Shaping a nanobody for a putative transcriptional regulator

A patch of short helices and loops poses a mixed chemical problem: greasy leucines lie beside charged side chains and exposed backbone, and a binder has to cover the former without stranding the latter away from water. Here the patch belongs to a putative transcriptional regulator from Actinomycetota, and the binder is a nanobody.

The target sequence: MKTLNTVRATRRERGLTQEALAALCLVSRQTIVSLEAGQHDPSLVLALRISEALGTSVHDVFRLNDEAGHRVL

The starting nanobody: QVQLQESGGGLVQPGGSLRLSCAASGFTFSTGYEFWVRQAPEKGLEWVSTIIASDGSTFYADSVKGRFTVSRDNAKNTLYLQMNSLKPEDAAQYYCAKSVRLSSGTNIYYRGQGTQVTVSS

Structure prediction before any mutation:
Amino acid sequence: MKTLNTVRATRRERGLTQEALAALCLVSRQTIVSLEAGQHDPSLVLALRISEALGTSVHDVFRLNDEAGHRVL
Amino acid sequence: QVQLQESGGGLVQPGGSLRLSCAASGFTFSTGYEFWVRQAPEKGLEWVSTIIASDGSTFYADSVKGRFTVSRDNAKNTLYLQMNSLKPEDAAQYYCAKSVRLSSGTNIYYRGQGTQVTVSS
């Protein structure tokens, strides 16, 4: 994946379940589960909705994975 | 300066009721997401309820559905949690919290200091 995230940690700090966060972000619970497991990169819209629901900067929860885009020589 | 202040906690017998209040100062509760969360001794923070400011939609943890009601009074800038049919497992420190996106685009999270609910015979 080309992004890393701390959604699980931040969500738990707020006391939210995956189901609760999914409802606020207008996605399925499965979408939150797979995102937290690092199984896909979120759309920009999803990243912004998650950050708003958690009350944090998008840059505090999501970052580029510097290792994912590099090629071995 | 934004502050959230919970009140209305206390001691109640099993099956009893309490109404928690969360008063806000420094801004209005007209935008964002508003939460009730709780923490029992030696346990993690547990989500209880959410109300969405934009449309008034409410959500509840399975453990409290049918017993708790979240609401707000915009004129008083106050969030409420009506707790009925209280059980020993509901005993906890209860916190209100708010997540809001400012017009600048900055997201902010606020949480109060909490109010204690004790359920015992």
């Amino acid at each position: 994946m080309k992004t890393l995230n701390t959604v699980r940690a931040t969500r738990r700090e707020r006391g939210l379940t995956q189901e609760a966060l999914a409802a606020l972000c207008l996605v399925s619970r499965q979408t939150i589960v797979s995102l937290e497991a690092g199984q896909h990169d979120p759309s920009l819209v999803l990243a912004l909705r998650i950050s708003e629901a958690l009350g944090t900067s998008v840059h505090d929860v999501f970052r580029l994975n510097d290792e994912a885009g590099h090629r071995v020589l | 300066q934004v502050q959230l202040q919970e009140s209305g906690g206390g001691l109640v017998q099993p099956g009893g009721s309490l109404r928690l209040s969360c008063a806000a100062s420094g801004f209005t509760f007209s935008t964002g997401y508003e939460f009730w969360v709780r923490q029992a001794p030696e346990k993690g923070l547990e989500w209880v309820s959410t109300i969405i400011a934009s449309d008034g939609s409410t959500f509840y943890a399975d453990s409290v559905k049918g017993r708790f009601t979240v609401s707000r009074d915009n004129a008083k800038n106050t969030l409420y949690l009506q707790m009925n049919s209280l059980k020993p497992e509901d005993a906890a420190q209860y916190y209100c919290a708010k997540s809001v996106r400012l017009s600048s685009g900055t997201n902010i999270y606020y949480r109060g200091q909490g109010t204690q609910v004790t359920v015992s015979s």

All structures and binding effects here are computed estimates, untested at the bench. Numbering runs sequentially along each chain, not by an antibody scheme. Each trial alters the template, meaning the best design so far.

Placed in the template, the CDR3 changes S99Y and Y109D shift predicted binding sharply for the worse. Binder S99 originally hydrogen-bonds to the backbone of target A53, while Y109 rests against target R14 and G55 and shares a backbone hydrogen bond with G55. The variant has no reliable pose. Crowding at 99 or losing the ring at 109 could be responsible.

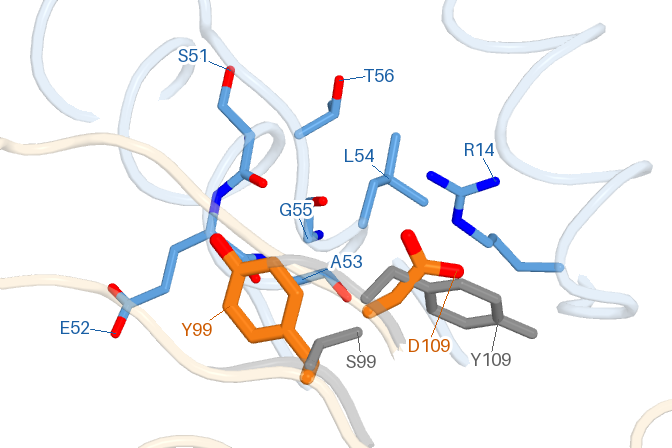
S99Y and Y109D overlaid on the template pose near target R14, A53 and G55, with old side chains gray, new ones orange and target residues blue. Each close-up shows one of several predicted models, with close polar atoms joined by dashes; the text counts only contacts that most of the models share.

Against the template, F35Y with Y109L likely loses heavily on binding. Binder F35, in CDR1, touches target L16 and L24, a greasy setting that may not suit an added hydroxyl. The new contacts are uncertain, and the two effects cannot be separated here.

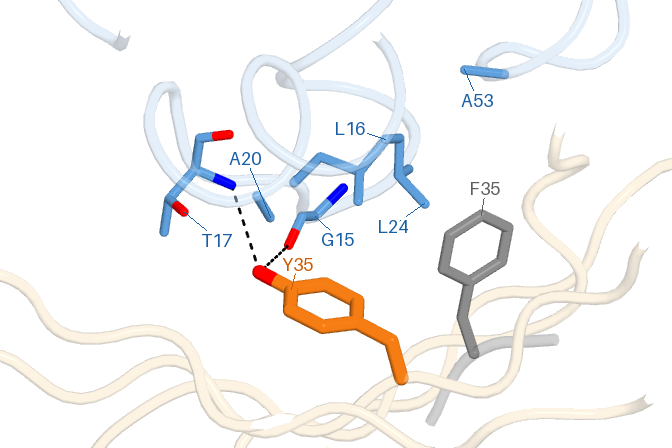
F35Y near target L16 and L24.

Computationally, the binder carrying T106R binds much less favorably than the template. This CDR3 threonine has no steady contact with the target, and the arginine variant cannot be placed with confidence, so the contacts offer no explanation.

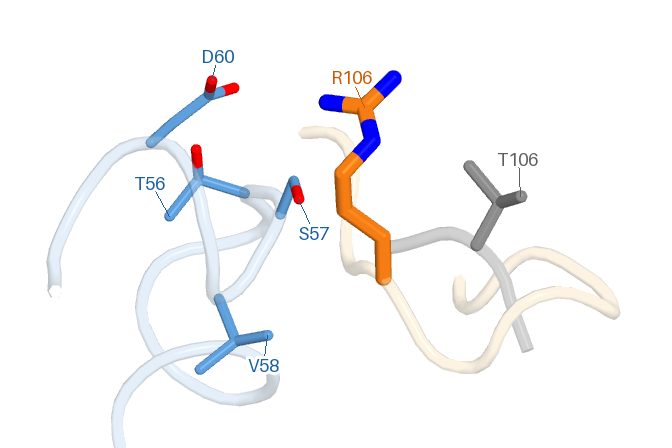
T106R overlaid on the template pose near target T56, S57 and D60.

The short version for Y109L alone: likely much worse binding. Leucine stays hydrophobic but lacks the flat ring that lies against target R14 and G55, and no dependable pose emerges. Greasiness alone seems insufficient here.

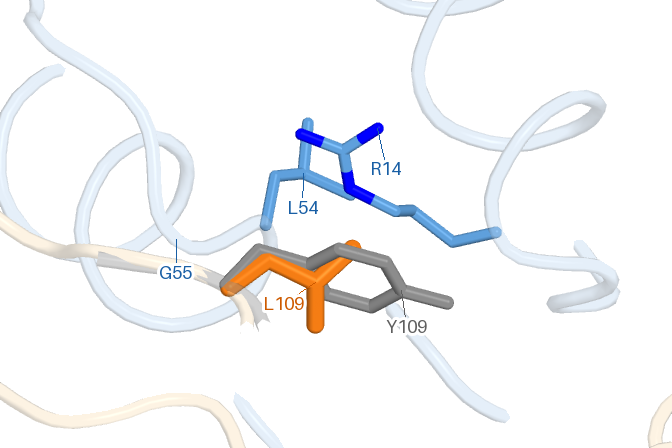
Y109L overlaid on the template pose beside target R14 and G55.

Putting Y109Q in the template moves predicted binding far in the unfavorable direction. Glutamine offers hydrogen bonds, but its flexible chain is presumably a poor substitute for a broad face against target R14. Its placement is unresolved.

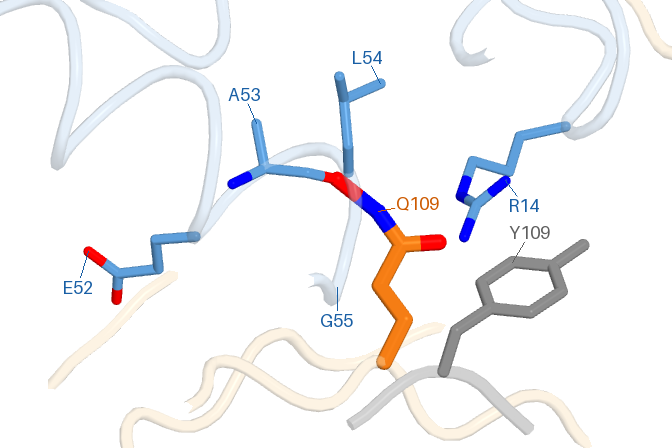
Y109Q near target R14 and G55.

Compared with the template, F35K with R101L likely loses by a wide margin. The first change puts a charge where the binder meets target L16 and L24, and the second removes a CDR3 salt bridge to target E52. Either could be costly, and there is no trustworthy pose to consult.

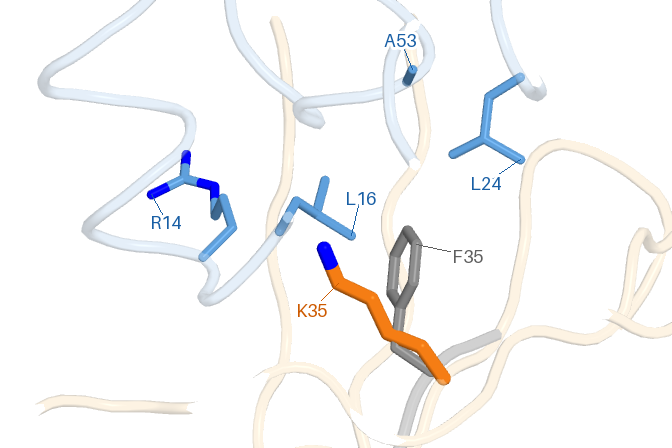
F35K overlaid on the template pose near target L16 and L24.

In the models, the binder carrying Y109F binds less favorably than the template. Phenylalanine keeps the ring that meets target R14 and drops only the hydroxyl. The loss is milder than with leucine or glutamine, suggesting that ring and hydroxyl both contribute, though this pose is also uncertain and the original contacts show no partner for the hydroxyl.

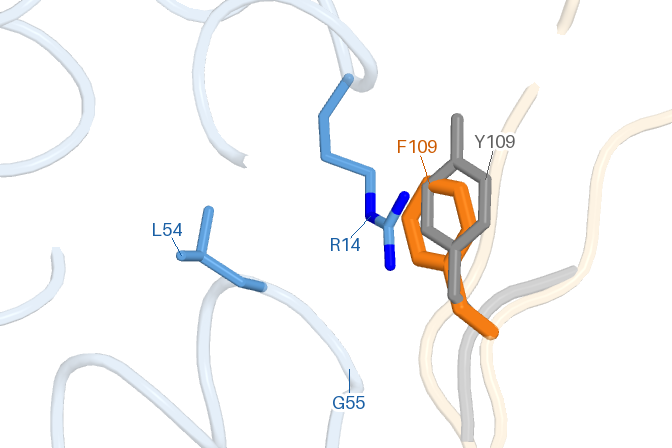
Y109F overlaid on the template pose beside target R14 and G55.

The verdict on N107I with Y109N: likely far worse binding. Binder N107 hydrogen-bonds to the backbone of target S51 and T56 while nestling against E52, G55 and T56. An isoleucine side chain cannot make such bonds, but the ring at binder position 109 disappears too. No convincing pose remains, and neither change can be singled out.

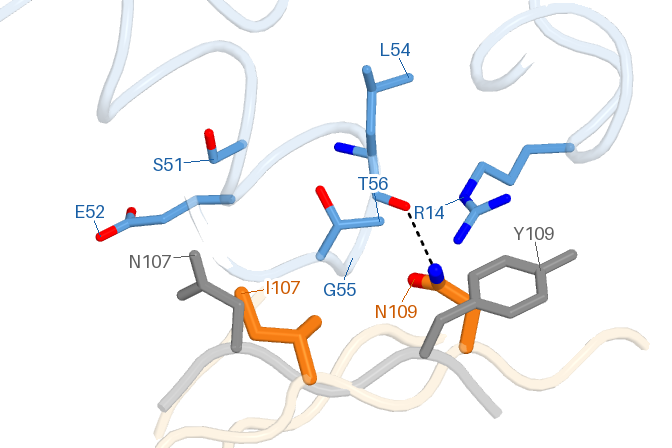
N107I and Y109N near target R14, S51, G55 and T56.

Introduced alone, N107S shifts expected binding strongly for the worse. Serine is still polar, but it may be too short to span the target backbone from S51 to T56 as the asparagine does. With no settled pose, that remains an inference.

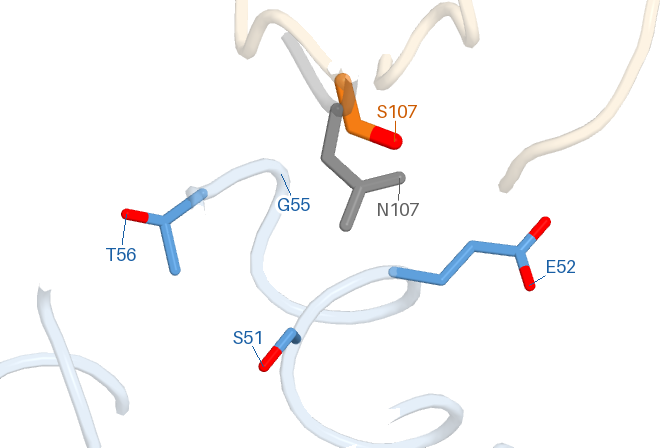
N107S overlaid on the template pose near target S51 and T56.

Against the template, I108R likely wins on binding. Both the old and new CDR3 residues only graze target G55, so direct contacts do not explain the gain. Perhaps a charged side chain suits a position at the edge of the interface better than a greasy one. I108R joins the template.

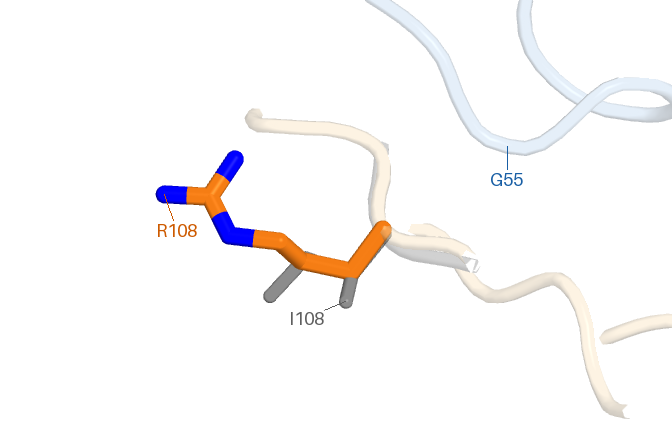
I108R beside target G55.

Computationally, the binder carrying G32L and A53I binds more favorably than the template. In CDR1, G32 has no steady contact, whereas L32 leans on target E52. Binder position 53, in CDR2, makes no lasting contact either way. Meanwhile, binder F35 loses touch with target L24, and S99 gives up its bond to the backbone of target A53. The added packing may help, but neither change is tested alone. Both carry forward.

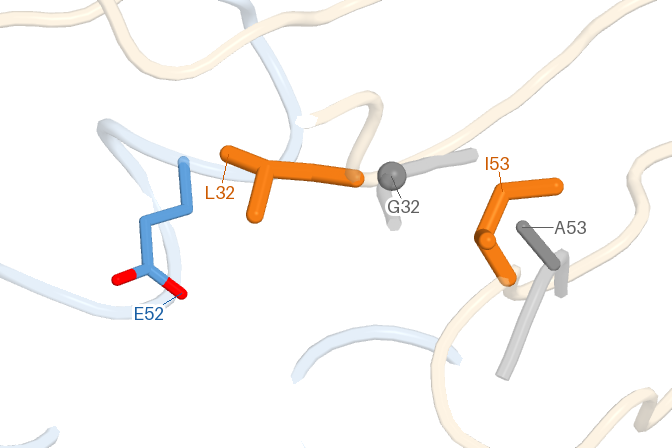
G32L and A53I with target E52.

The short version for S99L: likely much worse binding. In this template, binder S99 hydrogen-bonds to the backbone of target E52. Leucine removes the hydroxyl and adds bulk, and the complex cannot be modeled reliably. A need for something small and polar would also fit the earlier pair containing S99Y.

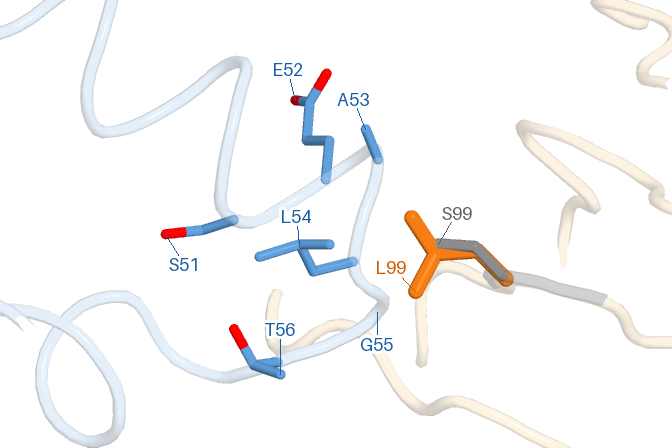
S99L overlaid on the template pose near target E52 and A53.

Together, N107M and Y109F push predicted binding well below that of the template. M107 still touches target E52, G55 and T56, but the hydrogen bonds to the S51 and T56 backbone vanish. F109 keeps the tyrosine's packing and backbone bond. Elsewhere, binder F35 regains target L24, and L45 loses target R14. The missing bonds are a plausible cause, although Y109F carried its own predicted penalty earlier.

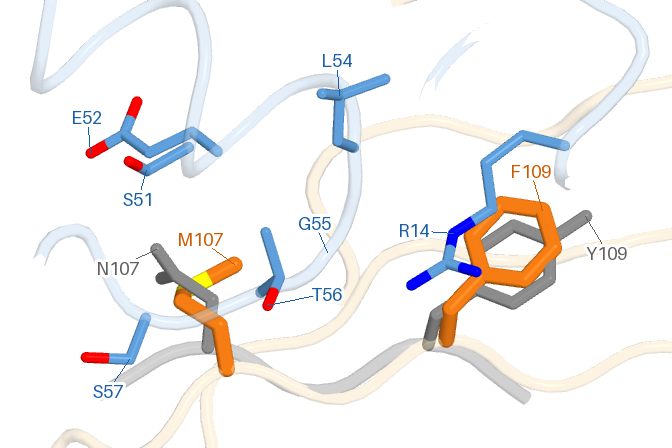
N107M and Y109F near target R14, S51, G55 and T56.

Set against the template, I52R likely comes out ahead on binding. This CDR2 isoleucine sits against target L24, whereas arginine hydrogen-bonds to that residue's backbone. Binder Y33 gains a bond to the same backbone, while N107 loses its packing against target E52. Target L24 lies near a helix end, where carbonyls often lack partners, which may explain why a long hydrogen-bond donor suits it. I52R is kept.

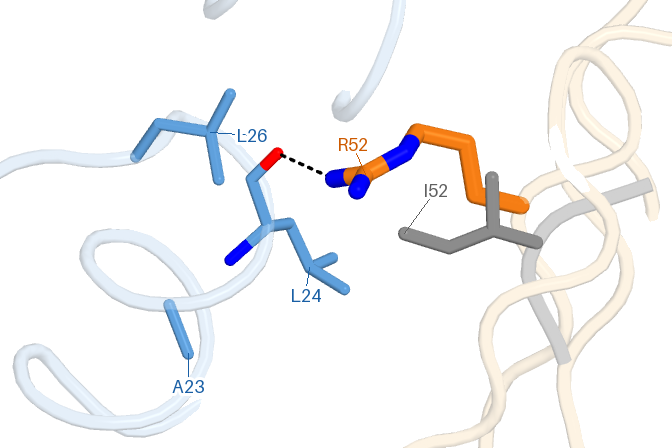
I52R near target A23, L24 and L26.

In the models, the binder carrying Y33R binds far less favorably than the template. Binder Y33, in CDR1, covers target L24, E52 and A53 and bonds to the L24 backbone. Arginine forms a salt bridge and a backbone hydrogen bond with E52 but abandons L24. Although binder W47 gains packing against target G15, F35 loses target L16, R52 loses its bond to target L24, and F59 loses target A23. The new charge pair apparently cannot repay that wider disruption.

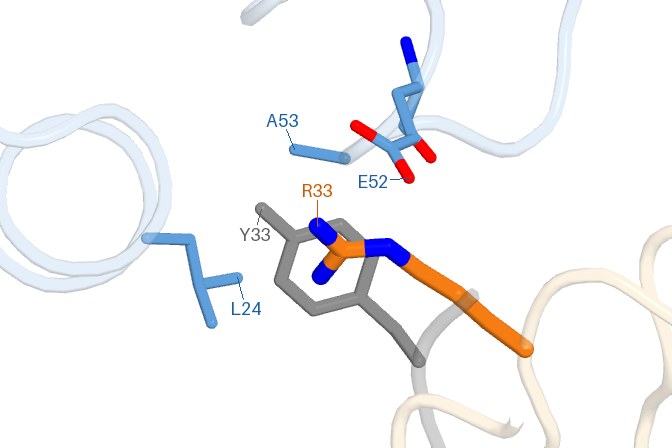
Y33R among target L24, E52 and A53.

The verdict on Y33V with F59M: likely worse binding. Valine still touches target L24 but loses the backbone bond and the reach to E52 and A53. Methionine preserves the CDR2 phenylalanine's contacts with target A23 and L24. Binder W47 and R52 gain packing against target T17 and L24 respectively, while L45 loses target R14. The contacts point toward the missing tyrosine, though the pair does not isolate it.

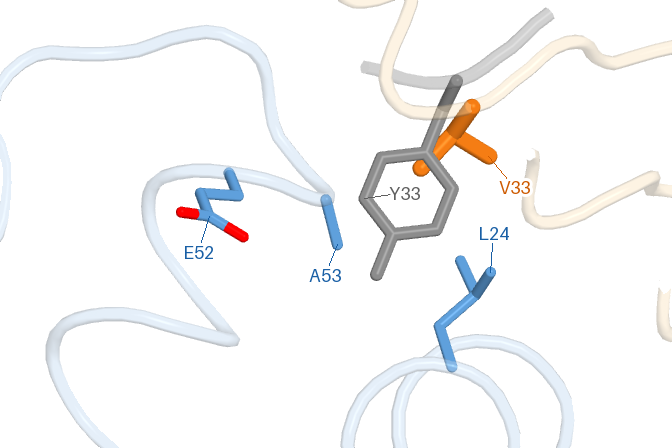
Y33V among target L24, E52 and A53.

The best design in the series carries G32L, I52R, A53I and I108R. It is predicted to bind far better than the start, with a confidently modeled interface.

Its sequence: QVQLQESGGGLVQPGGSLRLSCAASGFTFSTLYEFWVRQAPEKGLEWVSTIRISDGSTFYADSVKGRFTVSRDNAKNTLYLQMNSLKPEDAAQYYCAKSVRLSSGTNRYYRGQGTQVTVSS

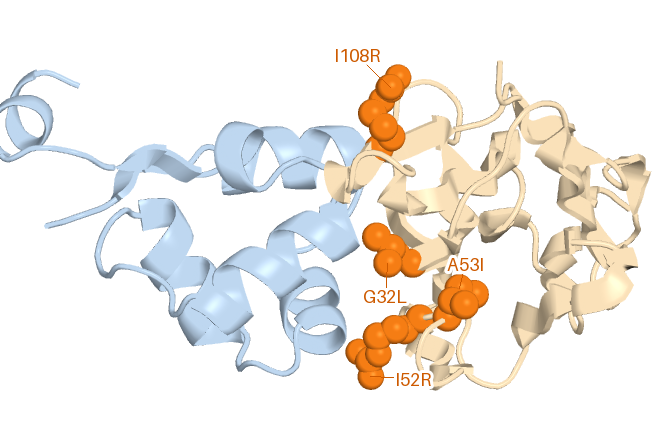
The final complex, with the target pale blue, the binder pale orange and side chains that differ from the start as orange spheres.

The predictions favor a binder that combines aromatic packing with hydrogen bonds to the target's backbone. In CDR3, that means tyrosine at 109 against target R14 and G55, asparagine at 107 for the backbone around target T56, and a small polar serine at 99. Tyrosine at binder position 33 spans target L24, E52 and A53, and arginine is preferred over isoleucine at both 52, beside the target L24 backbone, and the peripheral 108.

The best model also places hydrophobic binder residues F35, L45, W47 and F59 along the target stretch from R14 to L24, with binder L32 and R101 meeting target E52, though none of these is tested alone. The predictions argue against replacing either tyrosine, adding bulk at 99, removing the amide at 107 or putting arginine at 106.